# Substitutions in a nanobody designed against an LpdD-like protein

The target is an LpdD-like chaperone-like domain-containing protein from Bacillota.

Target sequence: MREEIVFTCGEGRLGIQVQAILTGDGVAVFLTGGEKPHVGGVAMSVPRHPRTASGQRPQTWVTPRSGHRDSDVATLVAEQLCRETGCCAAVIAGIHIDRASRQEIDALVQNSLEAARLLADRIKQIVEIEHA

Starting nanobody: QVQLVESGGGLVQAGDSLRLSCAASGRTSGVYYMGWFRQAPGKERERVASINTLFGNTDYADSVKGRFTISRDNAKRTLYLQMNTLKPEDTAVYYCAATDSDYEDYWGQGTQVTVSS

A model of the two together, with the target as the first chain:
Amino acid sequence: MREEIVFTCGEGRLGIQVQAILTGDGVAVFLTGGEKPHVGGVAMSVPRHPRTASGQRPQTWVTPRSGHRDSDVATLVAEQLCRETGCCAAVIAGIHIDRASRQEIDALVQNSLEAARLLADRIKQIVEIEHA
Amino acid sequence: QVQLVESGGGLVQAGDSLRLSCAASGRTSGVYYMGWFRQAPGKERERVASINTLFGNTDYADSVKGRFTISRDNAKRTLYLQMNTLKPEDTAVYYCAATDSDYEDYWGQGTQVTVSS
């Protein structure tokens, strides 16, 4: 399976664009937003088994870039996608607004998380139709 | 919020087949992982087989590949484990397990499988 999903969450300079490719066992996502899209951070989250020992977490690998918070967003989105779909999720994030206020940063993070939720829902719809 | 109930365990002879069932109820729409685990006396619980309930891809422990098959009936919300060519070392309590989108794990109470020589 190889399905392409593209949409935007949020409006104006606070909008988050999602470009995703769905595979048979995972999703690859480019998450961009703001005024200066770029490659700011990368995270990959893989599904885990039910815990047989206390304290285990989903396995997530992160490649940060100095001076960028995009790896934090990539991590959050990858973990949410993995959690909601049970598949491997690789996320590249590049979100930038010059001199963003705290409120604008918070909005970008919230729009990114909403984008993850919408993407997960879209993945479920696509896969459920194919398995019908 | 998800309840799992296993059935189908029992006493069989080596070489026999057995099918385990796991009925899932409650808020199962959020469950994206289901699997079978087993625990033999004196050993740690180990994963036997798993399935992604959305994508349908499966994975197996090496010790059971080619002999065991995991499958799911979406309409009945039931997970199965078909166990063929059973060996005494397959003797264990078998547990159904699931994980939902909130990373909550759910376990059944287990069903005993005993394979005699």

Every structure and binding outcome here comes from computation, not measurement. Numbering is sequential along each chain, rather than by an antibody scheme.

The nanobody meets the target loop from P47 to A53 with Y33 in CDR1, A97, Y103 and D105 in CDR3, and framework residues F37, R47 and W107. Its Y32 and N52 contact target G86, while L54 and F55 in CDR2 lie against a largely nonpolar patch that includes target L22, C87 and V127. Each variant is compared with the parent sequence, the best design so far.

## Y to G at position 33, D to H at position 102

Carrying these substitutions, the binder is about unchanged in predicted binding. Binder Y33 rests against target H49 and P50, whereas glycine only grazes P50. Neither residue at 102 makes lasting contact. The ring at 33 appears dispensable here, but the parent sequence stays.

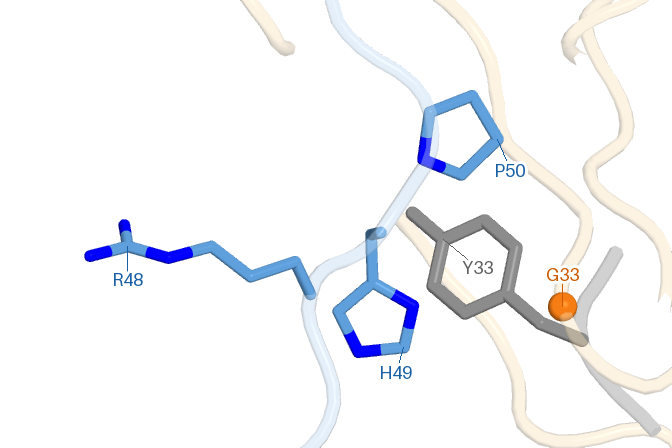
Y to G at position 33 near target R48, H49 and P50, with the old side chain gray, the new orange and target residues blue. Dashes in these pictures mark polar contacts in a single prediction; only those that persist from model to model count as bonds in the text.

## S to G at position 50, Y to Q at position 103

The predicted effect on binding is favorable, and this variant becomes the parent sequence. Binder Y103 lies against target R48, P58 and R83. Glutamine gives up that packing, keeps the backbone hydrogen bond to R48 and adds another hydrogen bond to it. A polar partner may suit this arginine, although position 50, out of steady contact before and after, could contribute indirectly.

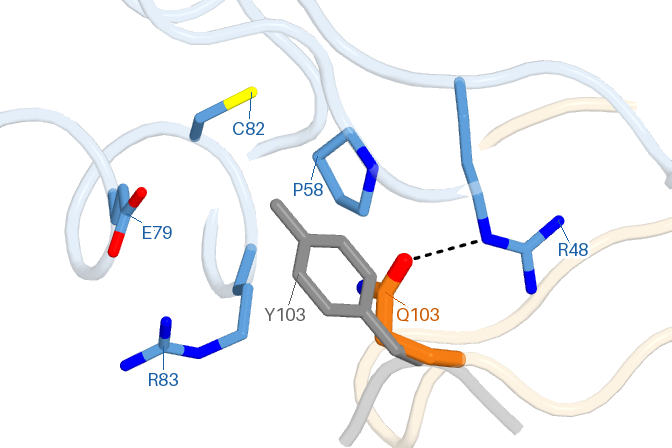
Y to Q at position 103, with target R48, P58 and R83.

## N to Q at position 57, D to E at position 105

For modelled binding, this pair is very harmful, leaving no reliable binding arrangement. In the parent sequence, N57 touches target D25, while D105 forms salt bridges with target R48 and R51, contacts P50 and hydrogen-bonds to the R51 backbone. Both substitutions add one methylene, so reach may matter even when charge is preserved.

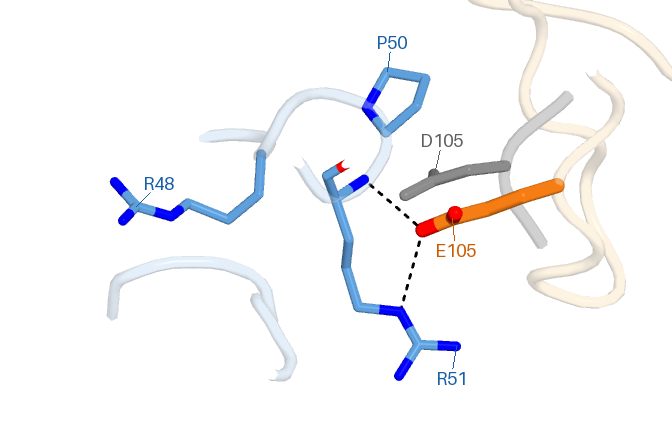
D to E at position 105, with target R48, P50 and R51.

## D to Y at position 59, A to Q at position 98, S to D at position 101

The computed effect on binding is strongly negative, and the binder's placement becomes uncertain. The original residues only brush target H49, P50 and R83, respectively. Such light contacts do not explain the loss.

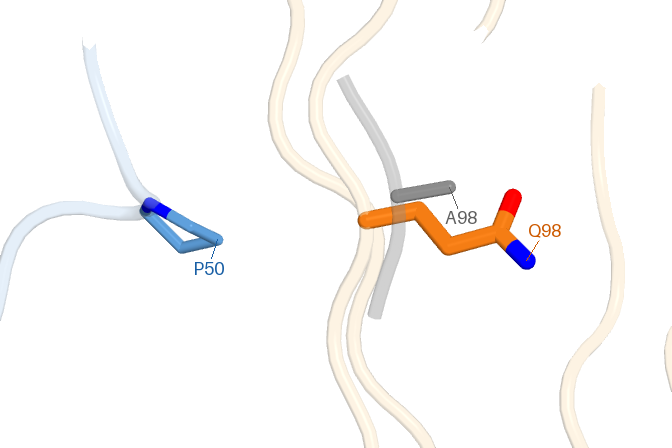
A to Q at position 98, beside target P50.

## N to H at position 52, F to W at position 55, E to N at position 104

With these installed, the model expects a far inferior binder and cannot place it reliably. In the parent sequence, N52 hydrogen-bonds to the target G86 backbone, E104 skims target R48, and F55 sits among target L22, G24, D25, C87, I123 and V127. Tryptophan may be too bulky there, though its effect is not isolated.

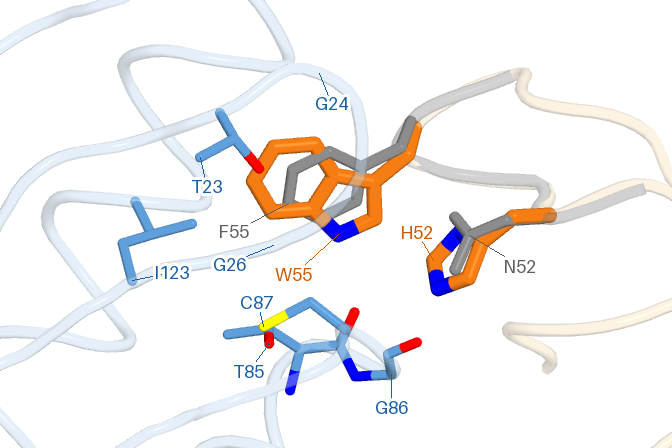
F to W at position 55 and N to H at position 52, near target G24, G86, C87 and I123.

## Y to N at position 33, N to Y at position 57, D to W at position 105

This variant plausibly binds much worse, as predicted, with no dependable docked structure. It alters the residues touching target H49, P50 and D25, and removes the carboxylate that pairs with target R48 and R51. Since position 33 tolerates glycine, suspicion falls more on 105 or 57.

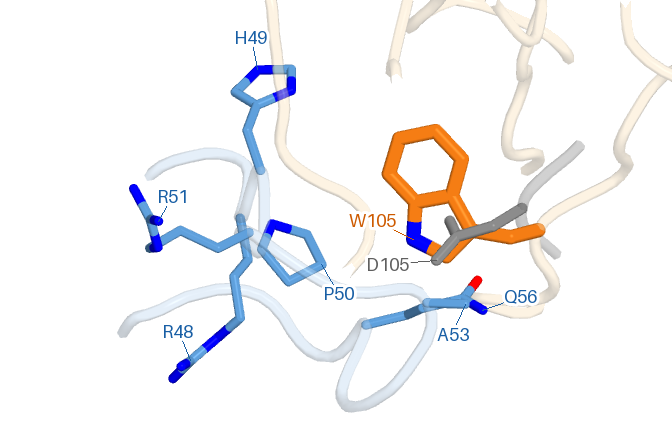
D to W at position 105, with target R48, P50 and R51.

## Y to L at position 32, Y to N at position 33, D to K at position 105

Carrying these three, the binder is severely impaired in predicted binding and has no well-defined position. It loses the rings that meet target G86, H49 and P50. Lysine also puts a positive charge where aspartate faces two target arginines, making repulsion a possible cause.

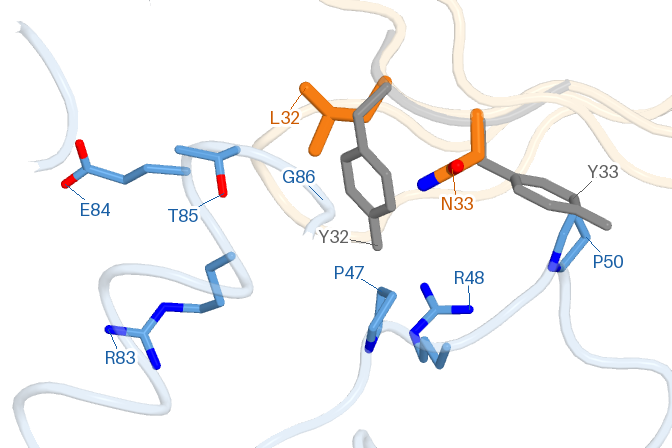
Y to L at position 32 and Y to N at position 33, laid onto the parent sequence's pose near target P50 and G86.

## Y to F at position 33, Q to K at position 103

The modelled effect is highly detrimental, and no convincing complex emerges. Phenylalanine removes only a hydroxyl from the ring beside target H49 and P50. Lysine seems the likelier culprit, replacing a hydrogen-bond partner of target R48 with a like charge.

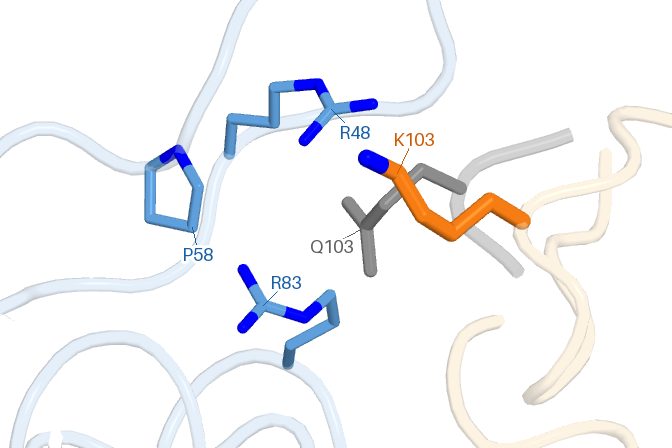
Q to K at position 103, with target R48, P58 and R83.

## Y to F at position 32, N to R at position 52, F to L at position 55

For predicted binding, this combination is beneficial, giving a new parent sequence. Binder F32 extends its contact from target G86 to E84 and T85. R52 trades the G86 hydrogen bond for bonds to the backbone of target P47 and R48, and rests against P47. L55 retains target L22, G24, D25 and C87 but loses I123 and V127. The new contacts may outweigh that loss, or leucine may simply fit better.

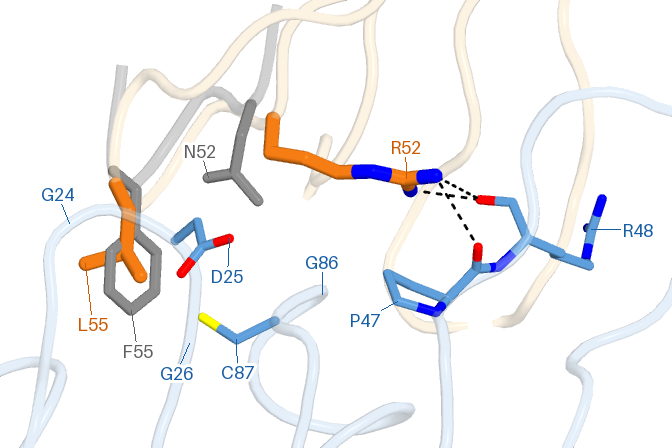
F to L at position 55 and N to R at position 52, with target G24, D25, P47, R48 and C87.

## F to Q at position 32, R to Y at position 52, E to L at position 104

The computed effect on binding is positive, and all three carry forward. Binder Q32 gives up target E84 and T85, keeps G86 and hydrogen-bonds to the R83 backbone. Y52 loses arginine's hydrogen bonds but stays against target P47, a reasonable partner for an aromatic ring. Position 104 still only grazes target R48, while binder L54 gains contact with target C87. Removing a positive charge near the arginine-rich loop may also help.

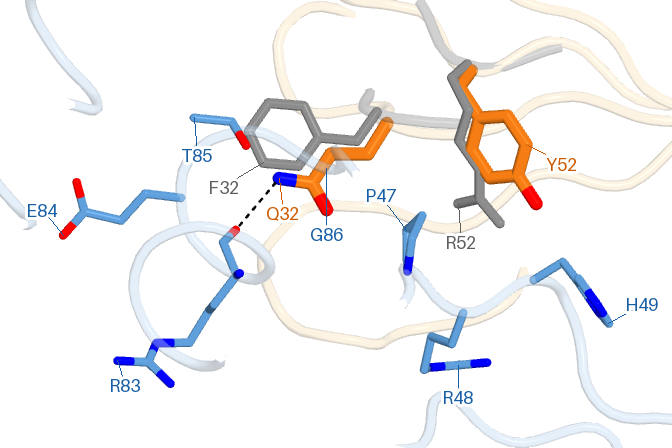
F to Q at position 32 and R to Y at position 52, with target P47, R83 and G86.

## L to V at position 54, L to S at position 55, A to V at position 97

With these installed, the binder is expected to be far inferior, and its orientation is unresolved. In the parent sequence, L54 covers target T85, C87, K124 and V127, and L55 covers the adjoining surface around L22. Shortening both probably sacrifices nonpolar burial, while valine at 97 may crowd target P50.

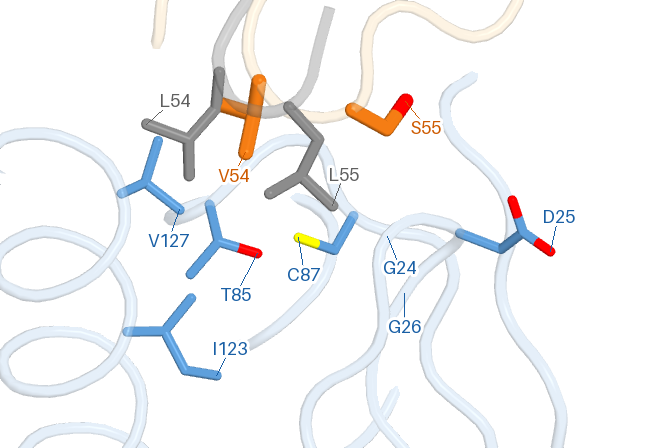
L to S at position 55 and L to V at position 54, with target G24, T85, C87 and V127.

## A to F at position 98, T to A at position 99

This variant is predicted to bind better and becomes the parent sequence. Binder position 99 shifts its contact from target R48 to P50, and L104 gains a backbone hydrogen bond to R48. F98, like alanine, hardly reaches P50, so the gain may reflect a resettling of CDR3.

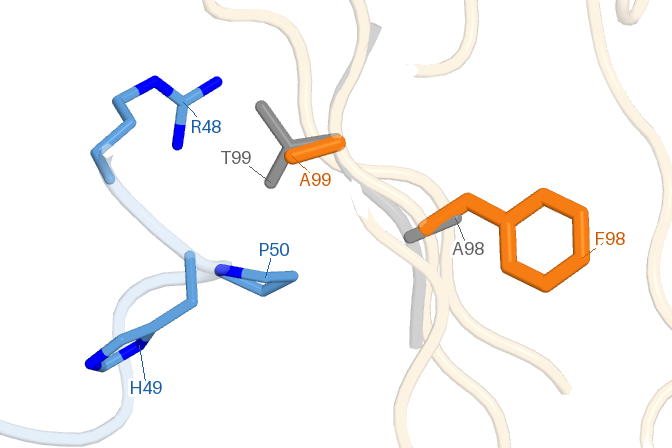
T to A at position 99 and A to F at position 98, with target R48, H49 and P50.

## L to G at position 54, L to Y at position 55

Carrying this pair, the binder is greatly impaired in modelled binding. Y55 loses target L22 but reaches G26 and V127 and forms hydrogen bonds with T23 and H131, and further contacts appear elsewhere. G54, however, loses target K124 and merely brushes T85, C87 and V127. The added bonds apparently cannot replace the leucines' packing.

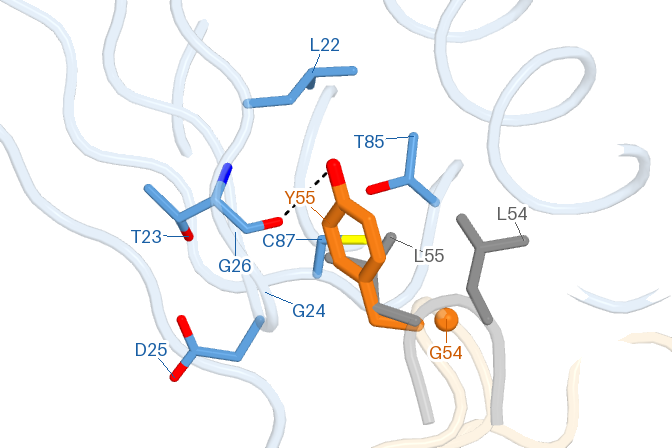
L to Y at position 55 and L to G at position 54, with target L22, T23, T85 and C87.

## D to E at position 100, D to N at position 105

The predicted effect is strongly detrimental, with no trustworthy placement. Binder D100 has only marginal contact with target R48, whereas D105 forms a salt bridge with it. Asparagine keeps the size but drops the charge, suggesting that shape alone is insufficient at 105.

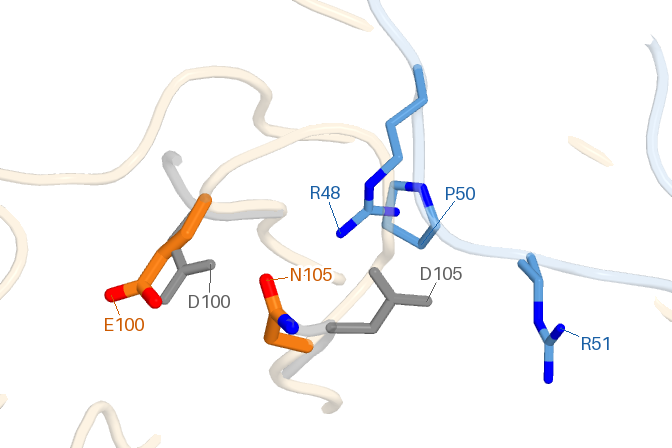
D to N at position 105 and D to E at position 100, laid onto the parent sequence's pose near target R48, P50 and R51.

## Y to P at position 33, L to E at position 55

For computed binding, these substitutions are very harmful, and the model settles on no clear complex. Proline removes the ring beside target H49 and P50 and may distort the binder's backbone. Glutamate brings a negative charge to leucine's site beside target L22 and acidic D25. Either could be responsible.

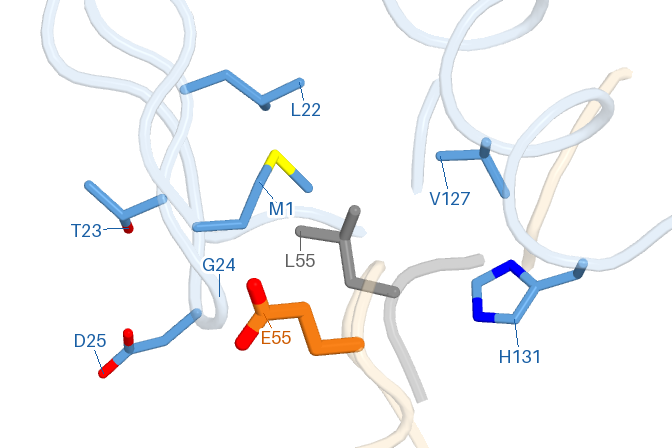
L to E at position 55, with target L22, G24 and D25.

## The resulting design and what the target favors

The best design carries Q32, G50, Y52, L55, F98, A99, Q103 and L104. Its predicted binding is far better than the starting nanobody's, and its interface is modelled with confidence.

Final nanobody: QVQLVESGGGLVQAGDSLRLSCAASGRTSGVQYMGWFRQAPGKERERVAGIYTLLGNTDYADSVKGRFTISRDNAKRTLYLQMNTLKPEDTAVYYCAFADSDQLDYWGQGTQVTVSS

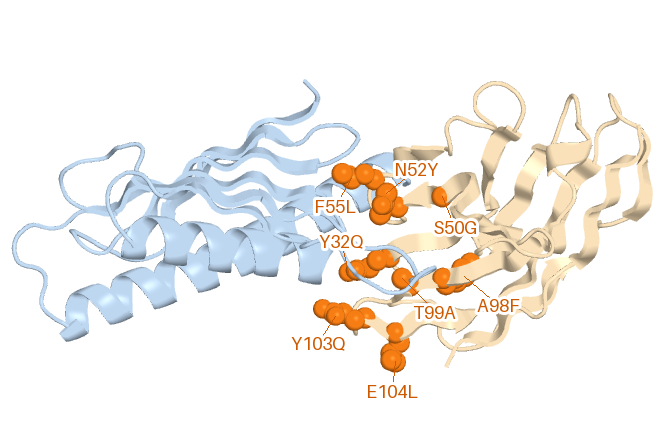
The whole final complex, with the target pale blue, the binder pale orange and side chains that differ from the start as orange spheres.

Because substitutions come in groups, preferences at single positions are inferences. At the target's arginine-rich loop, the predictions favor aspartate at binder position 105, pairing with R48 and bonding to the R51 backbone. Every variant replacing it fares far worse, even with glutamate or asparagine. They also favor neutral, polar glutamine at 103 and alanines at 97 and 99 against target P50, which binder Y33, F37 and W107 also contact.

On the patch around target L22, C87 and V127, the predictions favor medium-sized hydrophobic side chains, with leucine at both 54 and 55. Between the two regions, they favor binder Q32 bonding to the target R83 backbone and Y52 against target P47. They argue against lysine at 103 or 105, shortening L54, and polar, charged or very bulky residues at 55.